The site on this target, an L,D-transpeptidase-like protein from Pseudomonadota, posed a mixed chemical problem. Its strands carried aliphatic and aromatic side chains interspersed with charged ones, so a binder had to cover greasy surface without stranding the polar groups nearby. All structures and outcomes here were computed predictions, and none came from an experiment.

Target sequence: MAMWGAGAAAQGVAPRPDANDAGDGRPFAVVDKRAATLSVYAADGRLLGRTAALLGLTPGDAQAPGSRGKAPEALNTQERTTPAGRFEARPGHNIHGERIVWIDYEASLAIHRLRPAPARERRPERLASANPQDHRITLGCVVVEPAFFEGVVLPSLGSGAGGLVYILPEREPVVVAGGGVPHAAAP

Starting minibinder, 64 residues: MNLEEFFEAQGFSEQLRELFLEALKNDPEFRREYERNKSSGEAGDYKLAKALLNYIAKKLPKRR

In silico complex, binder last:
């Protein structure tokens, strides 16, 4: 899988629905940035669980230009977004040896459990808040409470062949090309 | 099928509910899946959740 598309493969391979099927035989998850939630589903579509999530400090749906490849501590405020998109989740570990789920390794974007953090950030309180705007604090990672991470995320997205993560846009609806306005699809 | 009960049971946010309704209106393949699986119990509900994500997947940029 990581060896996708050696030049000949990219040229001669019918694109596997690369716009891959949701749950292509694997678990999948949806991040709703407006509600600040993570929902995880089994491969067949059964809801495994849903929880609140902390998200990148700065709202936005695009990966900030120039942010890719930066160390997380080098991200400026505007680069601290959780971008919208389809991601392939892969099991991995942080620098402390704790299990996490990488969704974009080169961008240092992951799903991981709530961890100790500077007290002034008040992350536990933010995560418990009913106001999704209070959940904006991270460098871009999706952070969930430990029991959910360990009980739901790790056994599904964080195991085996991983899975898929869909991060929905928060500024514009997800729209089929032309789908939201069939007779006016051309804008 | 009672859509509100379905949405609640599947944990659909407001955004996912809007997308479901858009898919019904605009995507013939999704509409066929809906007709095939509506009122088919839990297995049908799971297939519809998966079908919605397939609809959404066609719209999201693929990222690594």
């Amino acid at each position: 899988m990581a060896m996708w598309g050696a030049g000949a493969a990219a040229q001669g391979v019918a694109p596997r629905p690369d716009a891959n099927d949701a749950g292509d035989g694997r678990p999948f998850a949806v991040v709703d940035k407006r509600a600040a939630t993570l929902s995880v589903y089994a491969a067949d579509g059964r809801l495994l669980g849903r929880t609140a999530a902390l998200l990148g400090l700065t709202p936005g749906d695009a990966q900030a230009p120039g942010s890719r490849g930066k160390a997380p501590e080098a991200l400026n405020t505007q680069e601290r977004t959780t971008p919208a998109g389809r991601f392939e989740a892969r099991p991995g570990h942080n620098i402390h040896g704790e299990r996490i789920v990488w969704i974009d390794y080169e961008a240092s974007l992951a799903i991981h459990r709530l961890r100790p953090a500077p007290a002034r950030e008040r992350r536990p309180e933010r995560l418990a808040s009913a106001n999704p705007q209070d959940h904006r604090i991270t460098l871009g990672c999706v952070v969930v409470e430990p029991a959910f991470f360990e009980g739901v995320v790790l056994p599904s997205l964080g195991s085996g062949a991983g899975g898929l993560v869909y991060i929905l846009p928060e500024r514009e609806p997800v729209v089929v090309a032309g789908g939201g306005v069939p007779h006016a699809a051309a804008p | 099928m009672n859509l509100e009960e379905f949405f609640e049971a599947q944990g659909f946010s407001e955004q996912l509910r809007e997308l479901f309704l858009e898919a019904l209106k605009n995507d013939p393949e999704f509409r066929r899946e809906y007709e095939r699986n509506k009122s088919s119990g839990e297995a049908g509900d799971y297939k519809l959740a998966k079908a919605l994500l397939n609809y959404i997947a066609k719209k999201l940029p693929k990222r690594r």

Each trial mutated the binder and was compared with the reference, the best design up to that point.

## Trial 1: Q15W

Binder Gln15, in helix 2, lay against target Arg34 and Leu168 and hydrogen-bonded to the Pro169 backbone. Replacing it with tryptophan was expected to hurt badly. No reliable binding mode emerged, perhaps because the indole was too bulky for this spot.

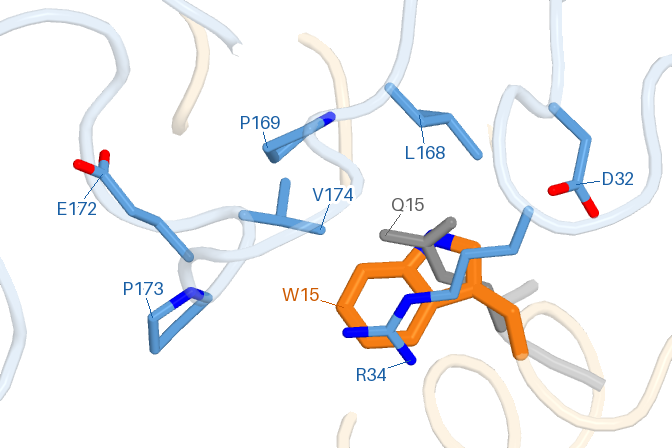
Q15W near target Arg34, Leu168 and Pro169, with the old side chain gray, the new one orange and target residues blue. In every panel, a dashed line is a polar contact in that particular model; some don't hold up in repeat predictions, and the text doesn't count them.

## Trial 2: E22K, N54S, K62F, R63H

Binder Glu22 grazed target Val174, Asn54 hydrogen-bonded to the target's Ala22 backbone, and Lys62 brushed target Asp18, Asn20 and Arg86. Binder Arg63 bonded to the backbones of target Ala84 and Arg86 and covered Gly85 and Phe87. Together, the mutations were expected to make little difference. The binder shifted: Lys22 had no lasting contact, Ser54 bonded to target Asn20 and Ala22, Phe62 leaned on Arg86, and His63 kept the Arg86 and Phe87 contacts. Gains and losses may have cancelled.

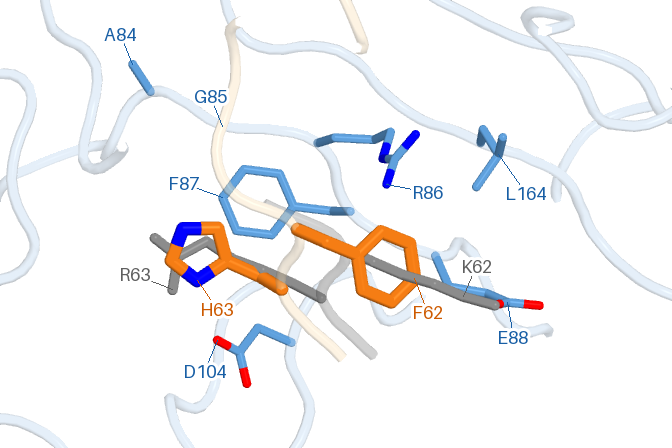
R63H and K62F beside target Gly85, Arg86 and Phe87.

## Trial 3: L60P

In the binder's tail, Leu60 rested on target Gly85, Arg86 and Tyr166, with a backbone hydrogen bond to Arg86. Proline was expected to hurt severely. The complex could not be modelled with confidence; proline lacks an amide hydrogen and restricts the backbone, which probably disrupted the tail's fit.

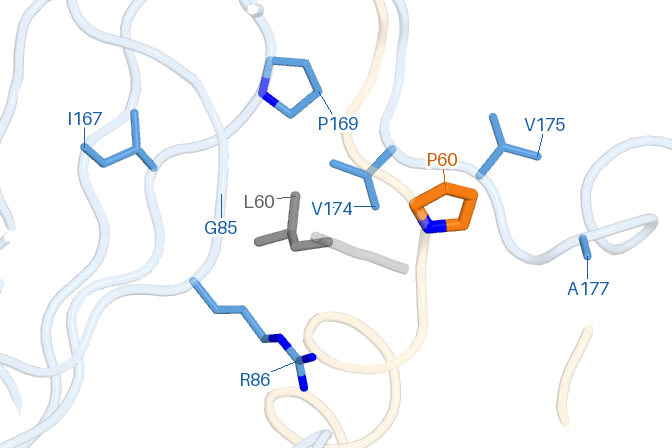
L60P, laid onto the earlier design's pose, near target Gly85 and Arg86.

## Trial 4: Q10F, Y46S, A57I, L60I

Binder Gln10 made a backbone hydrogen bond to target Tyr41, and Tyr46 covered the target's Asp44–Arg46 loop. Ala57 and Leu60 both met target Tyr166 and Arg86. This combination was expected to hurt. Phe10 kept its bond, Ser46 nearly lost contact, Ile57 added target Asn20–Ala22, and Ile60 added Leu168 but lost its Arg86 bond. Binder Leu53 came off target Val30 and Tyr166, suggesting that the branched side chains had unseated helix 4.

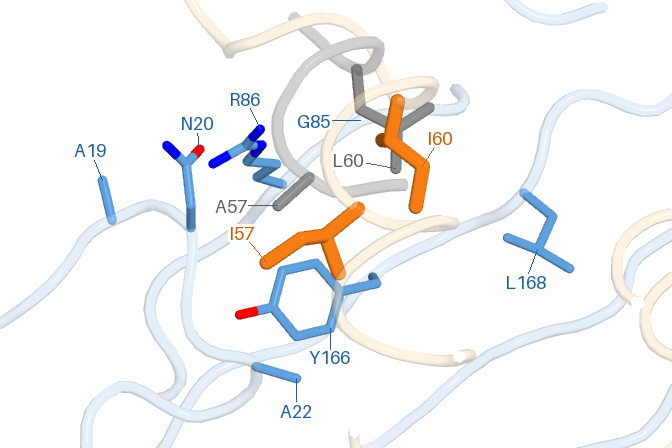
L60I and A57I near target Asn20, Ala22, Arg86 and Tyr166.

## Trial 5: L16F

Binder Leu16 nestled against target Val30 and Leu168. The mutation was expected to hurt greatly. It yielded no trustworthy complex, so although phenylalanine was also hydrophobic, its rigid ring was probably a poor fit.

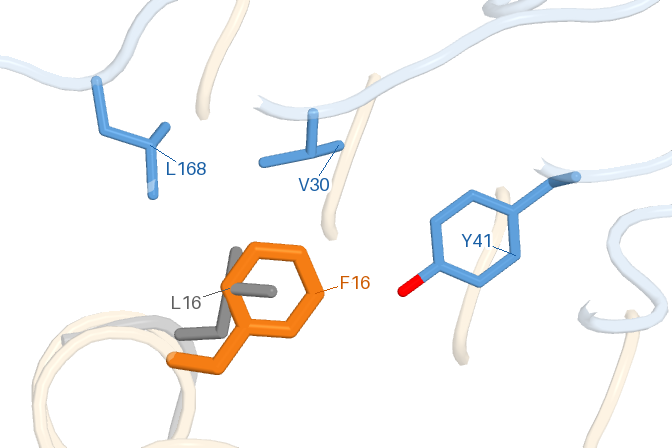
L16F with target Val30, Tyr41 and Leu168.

## Trial 6: S13P, N26P, L60A, R64A

Binder Ser13 hydrogen-bonded to target Asp32, and Leu60 sat on Gly85, Arg86 and Tyr166. Binder Asn26 had no persistent contact, and Arg64 only marginal ones. The set was expected to hurt heavily. Placement became uncertain, and the lost hydroxyl, the proline in helix 2 and the shortened side chain at 60 were all plausible causes.

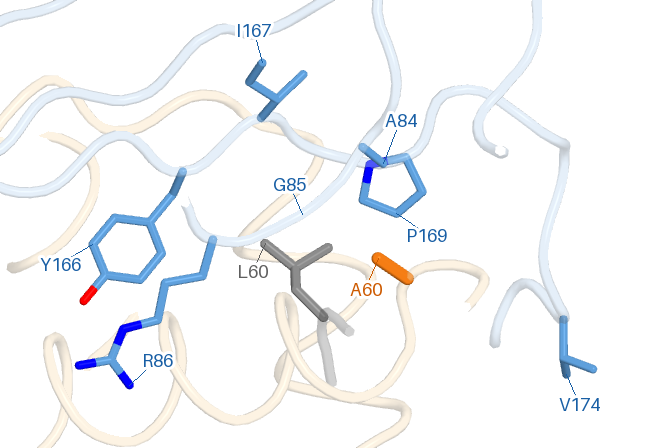
L60A near target Gly85, Arg86 and Tyr166.

## Trial 7: S13A

This mutation removed only the hydroxyl of binder Ser13, the loop residue bonded to target Asp32. It was expected to hurt a great deal. Ala13 merely skimmed target Asp32 and Ala35, and a new salt bridge from binder Lys50 to target Asp21 did not compensate. The hydroxyl–carboxylate bond appeared to be an anchor.

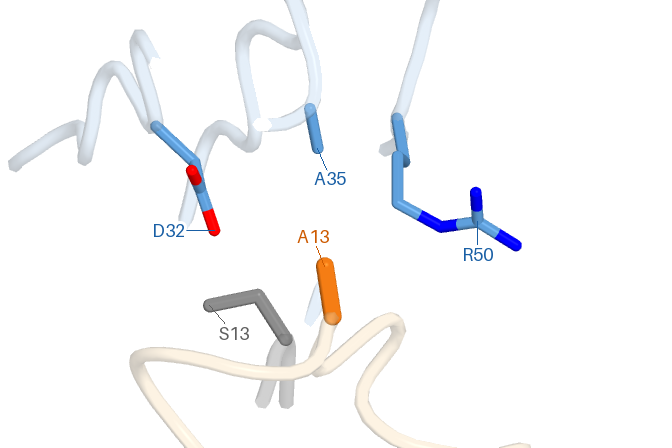
S13A with target Asp32, Ala35 and Arg50.

## Trial 8: Q10R, S13D, L53E, R63A

Binder Gln10 and Ser13 bonded to target Tyr41 and Asp32, respectively. Leu53 covered target Ala22, Phe28, Val30 and Tyr166, and Arg63 lay along Ala84–Phe87. Changing all four was expected to hurt markedly. The binder moved: Asp13 left target Asp32 for Tyr41 and Arg50, Glu53 hydrogen-bonded to Tyr166, and Arg10 and Ala63 contributed little or no contact. Repulsion from Asp32 and a carboxylate on the hydrophobic patch were likely liabilities.

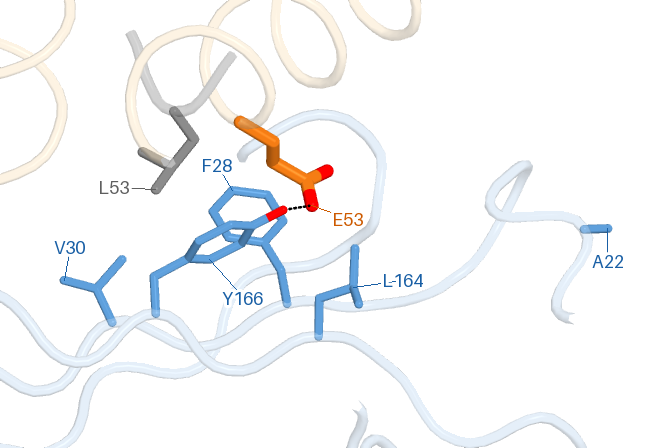
L53E against target Phe28, Val30 and Tyr166.

## Trial 9: S13T

Binder Ser13, the partner of target Asp32, became threonine. This was expected to help, and the variant became the reference. Thr13 kept both the hydrogen bond and the packing on Asp32. The contacts did not clearly explain the gain, though the extra methyl may have steadied the loop.

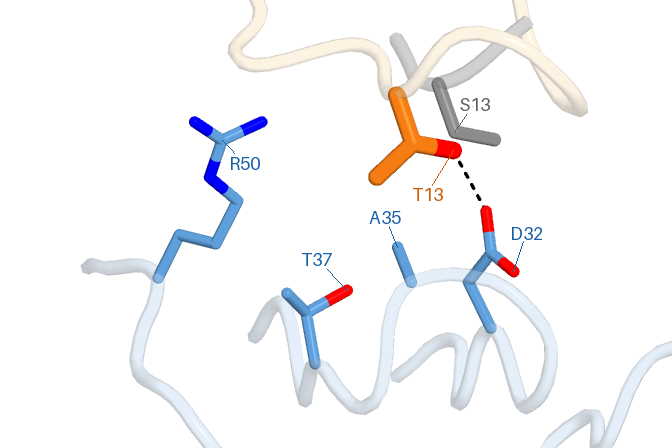
S13T beside target Asp32, Ala35 and Thr37.

## Trial 10: K62E

In the new reference, binder Lys62 formed a salt bridge with target Asp18 and leaned on Arg86. Reversing its charge was expected neither to help nor to hurt. Glu62 paired with target Arg86 while binder Leu60 lost its hold on that residue, apparently an even trade. The reference stood.

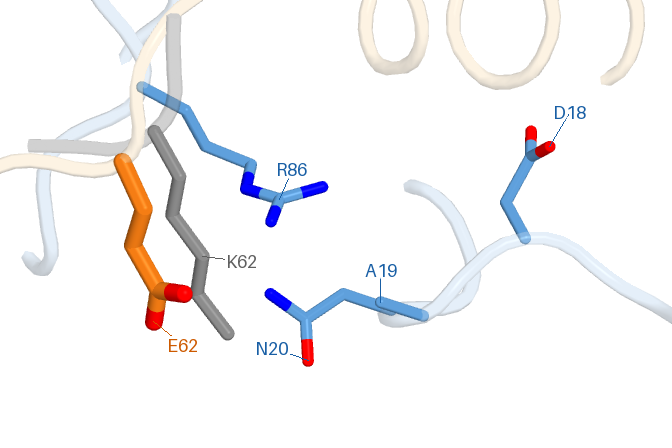
K62E with target Asp18 and Arg86.

## Trial 11: T13S, Q15E, L53I, K58R

Binder Thr13 held target Asp32, Gln15 met Arg34, Leu168 and Pro169, and Leu53 covered Phe28, Val30 and Tyr166. Binder Lys58 had no regular partner. These mutations were expected to hurt substantially. Ser13 and Ile53 preserved the old contacts, and Arg58 stayed free. Glu15 formed a salt bridge with target Arg34 but sat close to Asp32; that repulsion may have compounded the loss of threonine.

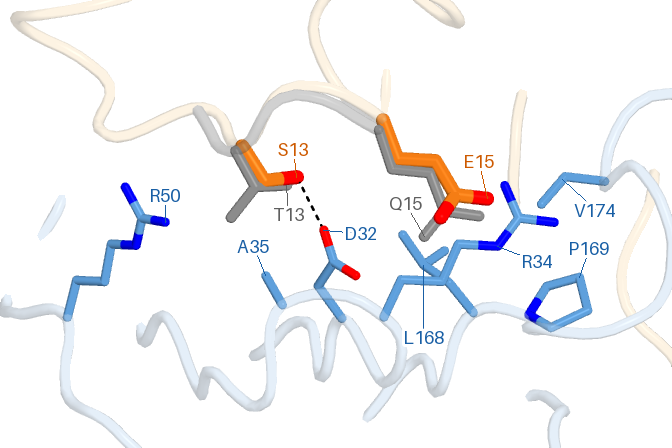
Q15E and T13S near target Asp32, Arg34 and Leu168.

## Trial 12: Q15H, A49V, L53V, K62E

Binder Gln15, Leu53 and Lys62 retained the contacts just described, while Ala49 only grazed target Gly45. The combination was expected to help, and all four mutations joined Thr13 in the reference. His15 stayed on target Arg34 and Leu168 without the Pro169 bond, Val49 reached Tyr41, Val53 covered Ala22, Phe28 and Tyr166, and Glu62 scarcely met Arg86. Salt bridges appeared from binder Glu18 to target Arg34 and from binder Lys50 to target Asp21. Helix 4 may have seated better, but no single mutation could be credited.

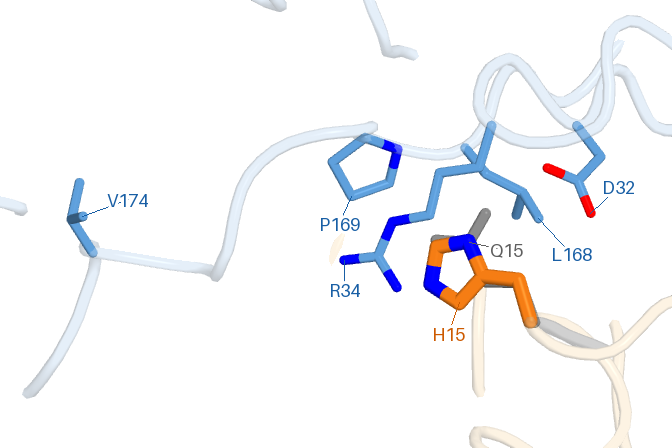
Q15H near target Asp32, Arg34 and Leu168.

## Trial 13: R64H

The binder's terminal Arg64 lightly touched target Arg68 and Asp104. Histidine was expected to leave binding much the same. It found no stable partner, suggesting that this position contributed little, and it was not kept.

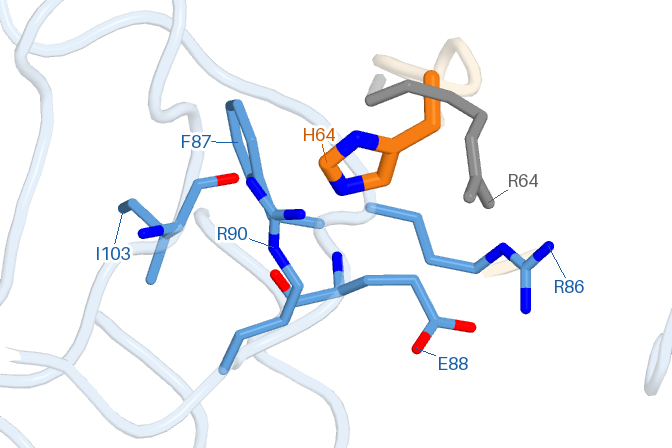
R64H near target Phe87, Glu88 and Ile103.

## Trial 14: Y46G

Binder Tyr46, in helix 4, spread across target Asp44, Gly45 and Arg46. Removing its side chain was expected to have little effect. Gly46 hardly reached the loop, while binder Val49 picked up target Phe28. The ring seemed dispensable, though the reference retained it.

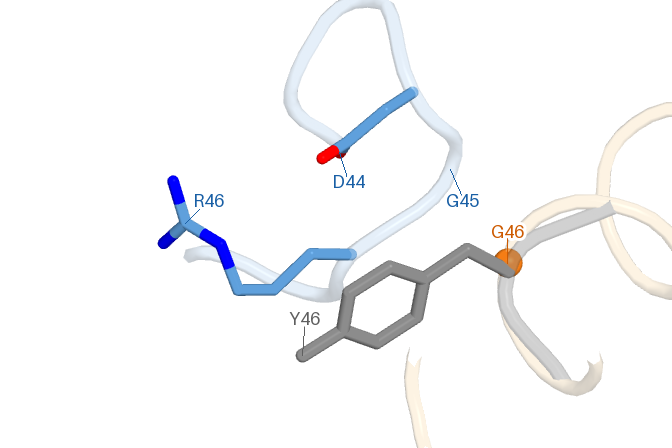
Y46G opposite target Asp44, Gly45 and Arg46.

## Trial 15: R63Q

Binder Arg63 bonded to the backbones of target Asp61, Ala84 and Arg86 and rested on Gly85 and Phe87. No appreciable change was expected from glutamine, and the reference stayed. Gln63 kept the Ala84 bond and the Phe87 contact, so the positive charge was probably unnecessary.

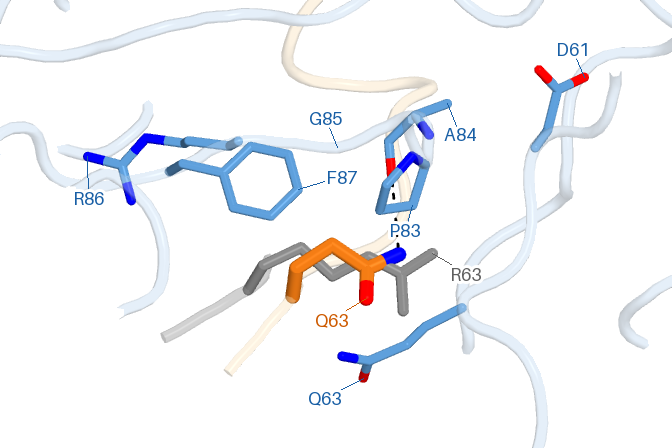
R63Q with target Asp61, Ala84, Arg86 and Phe87.

## Trial 16: Y46F

Here binder Tyr46, lying over the target's Asp44–Arg46 loop, lost just its hydroxyl. The effect was expected to be negligible. Phe46 covered the same residues, consistent with an undemanding position, and was not adopted.

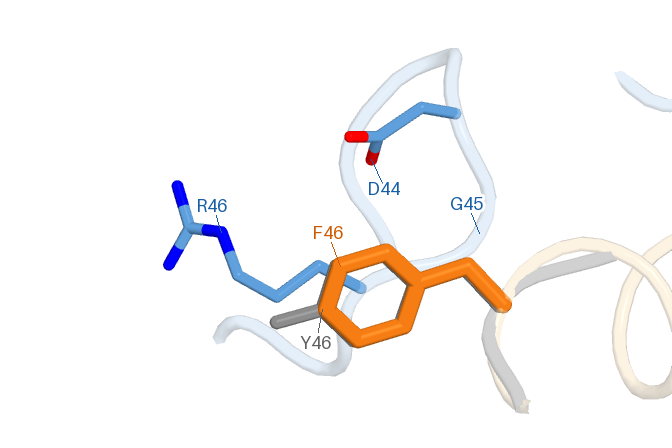
Y46F opposite target Asp44, Gly45 and Arg46.

## What the predictions favored

The best design came from trial 12 and carried S13T, Q15H, A49V, L53V and K62E. It was predicted to bind far better than the start, with a confidently modelled interface.

Final sequence: MNLEEFFEAQGFTEHLRELFLEALKNDPEFRREYERNKSSGEAGDYKLVKALVNYIAKKLPERR

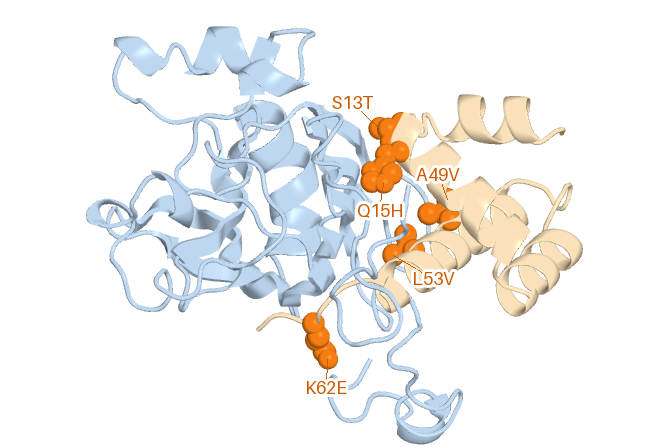
The whole final complex, with the target pale blue, the binder pale orange and side chains that differ from the start as orange spheres.

The predictions favored a small hydroxyl side chain at binder position 13, preferably threonine, facing target Asp32. Beside it, target Arg34 and Leu168 accommodated histidine or glutamine at 15, and Leu168 suited leucine at 16. Helix 4 did best with compact aliphatic residues: valines at 49 and 53 against target Tyr41, Phe28 and Tyr166, and alanine at 57, although none was tested alone. In the tail, Leu60 covered target Gly85 and Tyr166, while the backbones of binder Pro61 and Arg63 paired with target Arg86. Binder positions 46, 62, 63 and 64 tolerated substitution.

The clearest things to avoid were large rings at 15 or 16, proline at 60 and loss of the hydroxyl at 13. On weaker evidence from combined mutations, the predictions also disfavored acidic side chains near target Asp32 or on the hydrophobic patch around Phe28.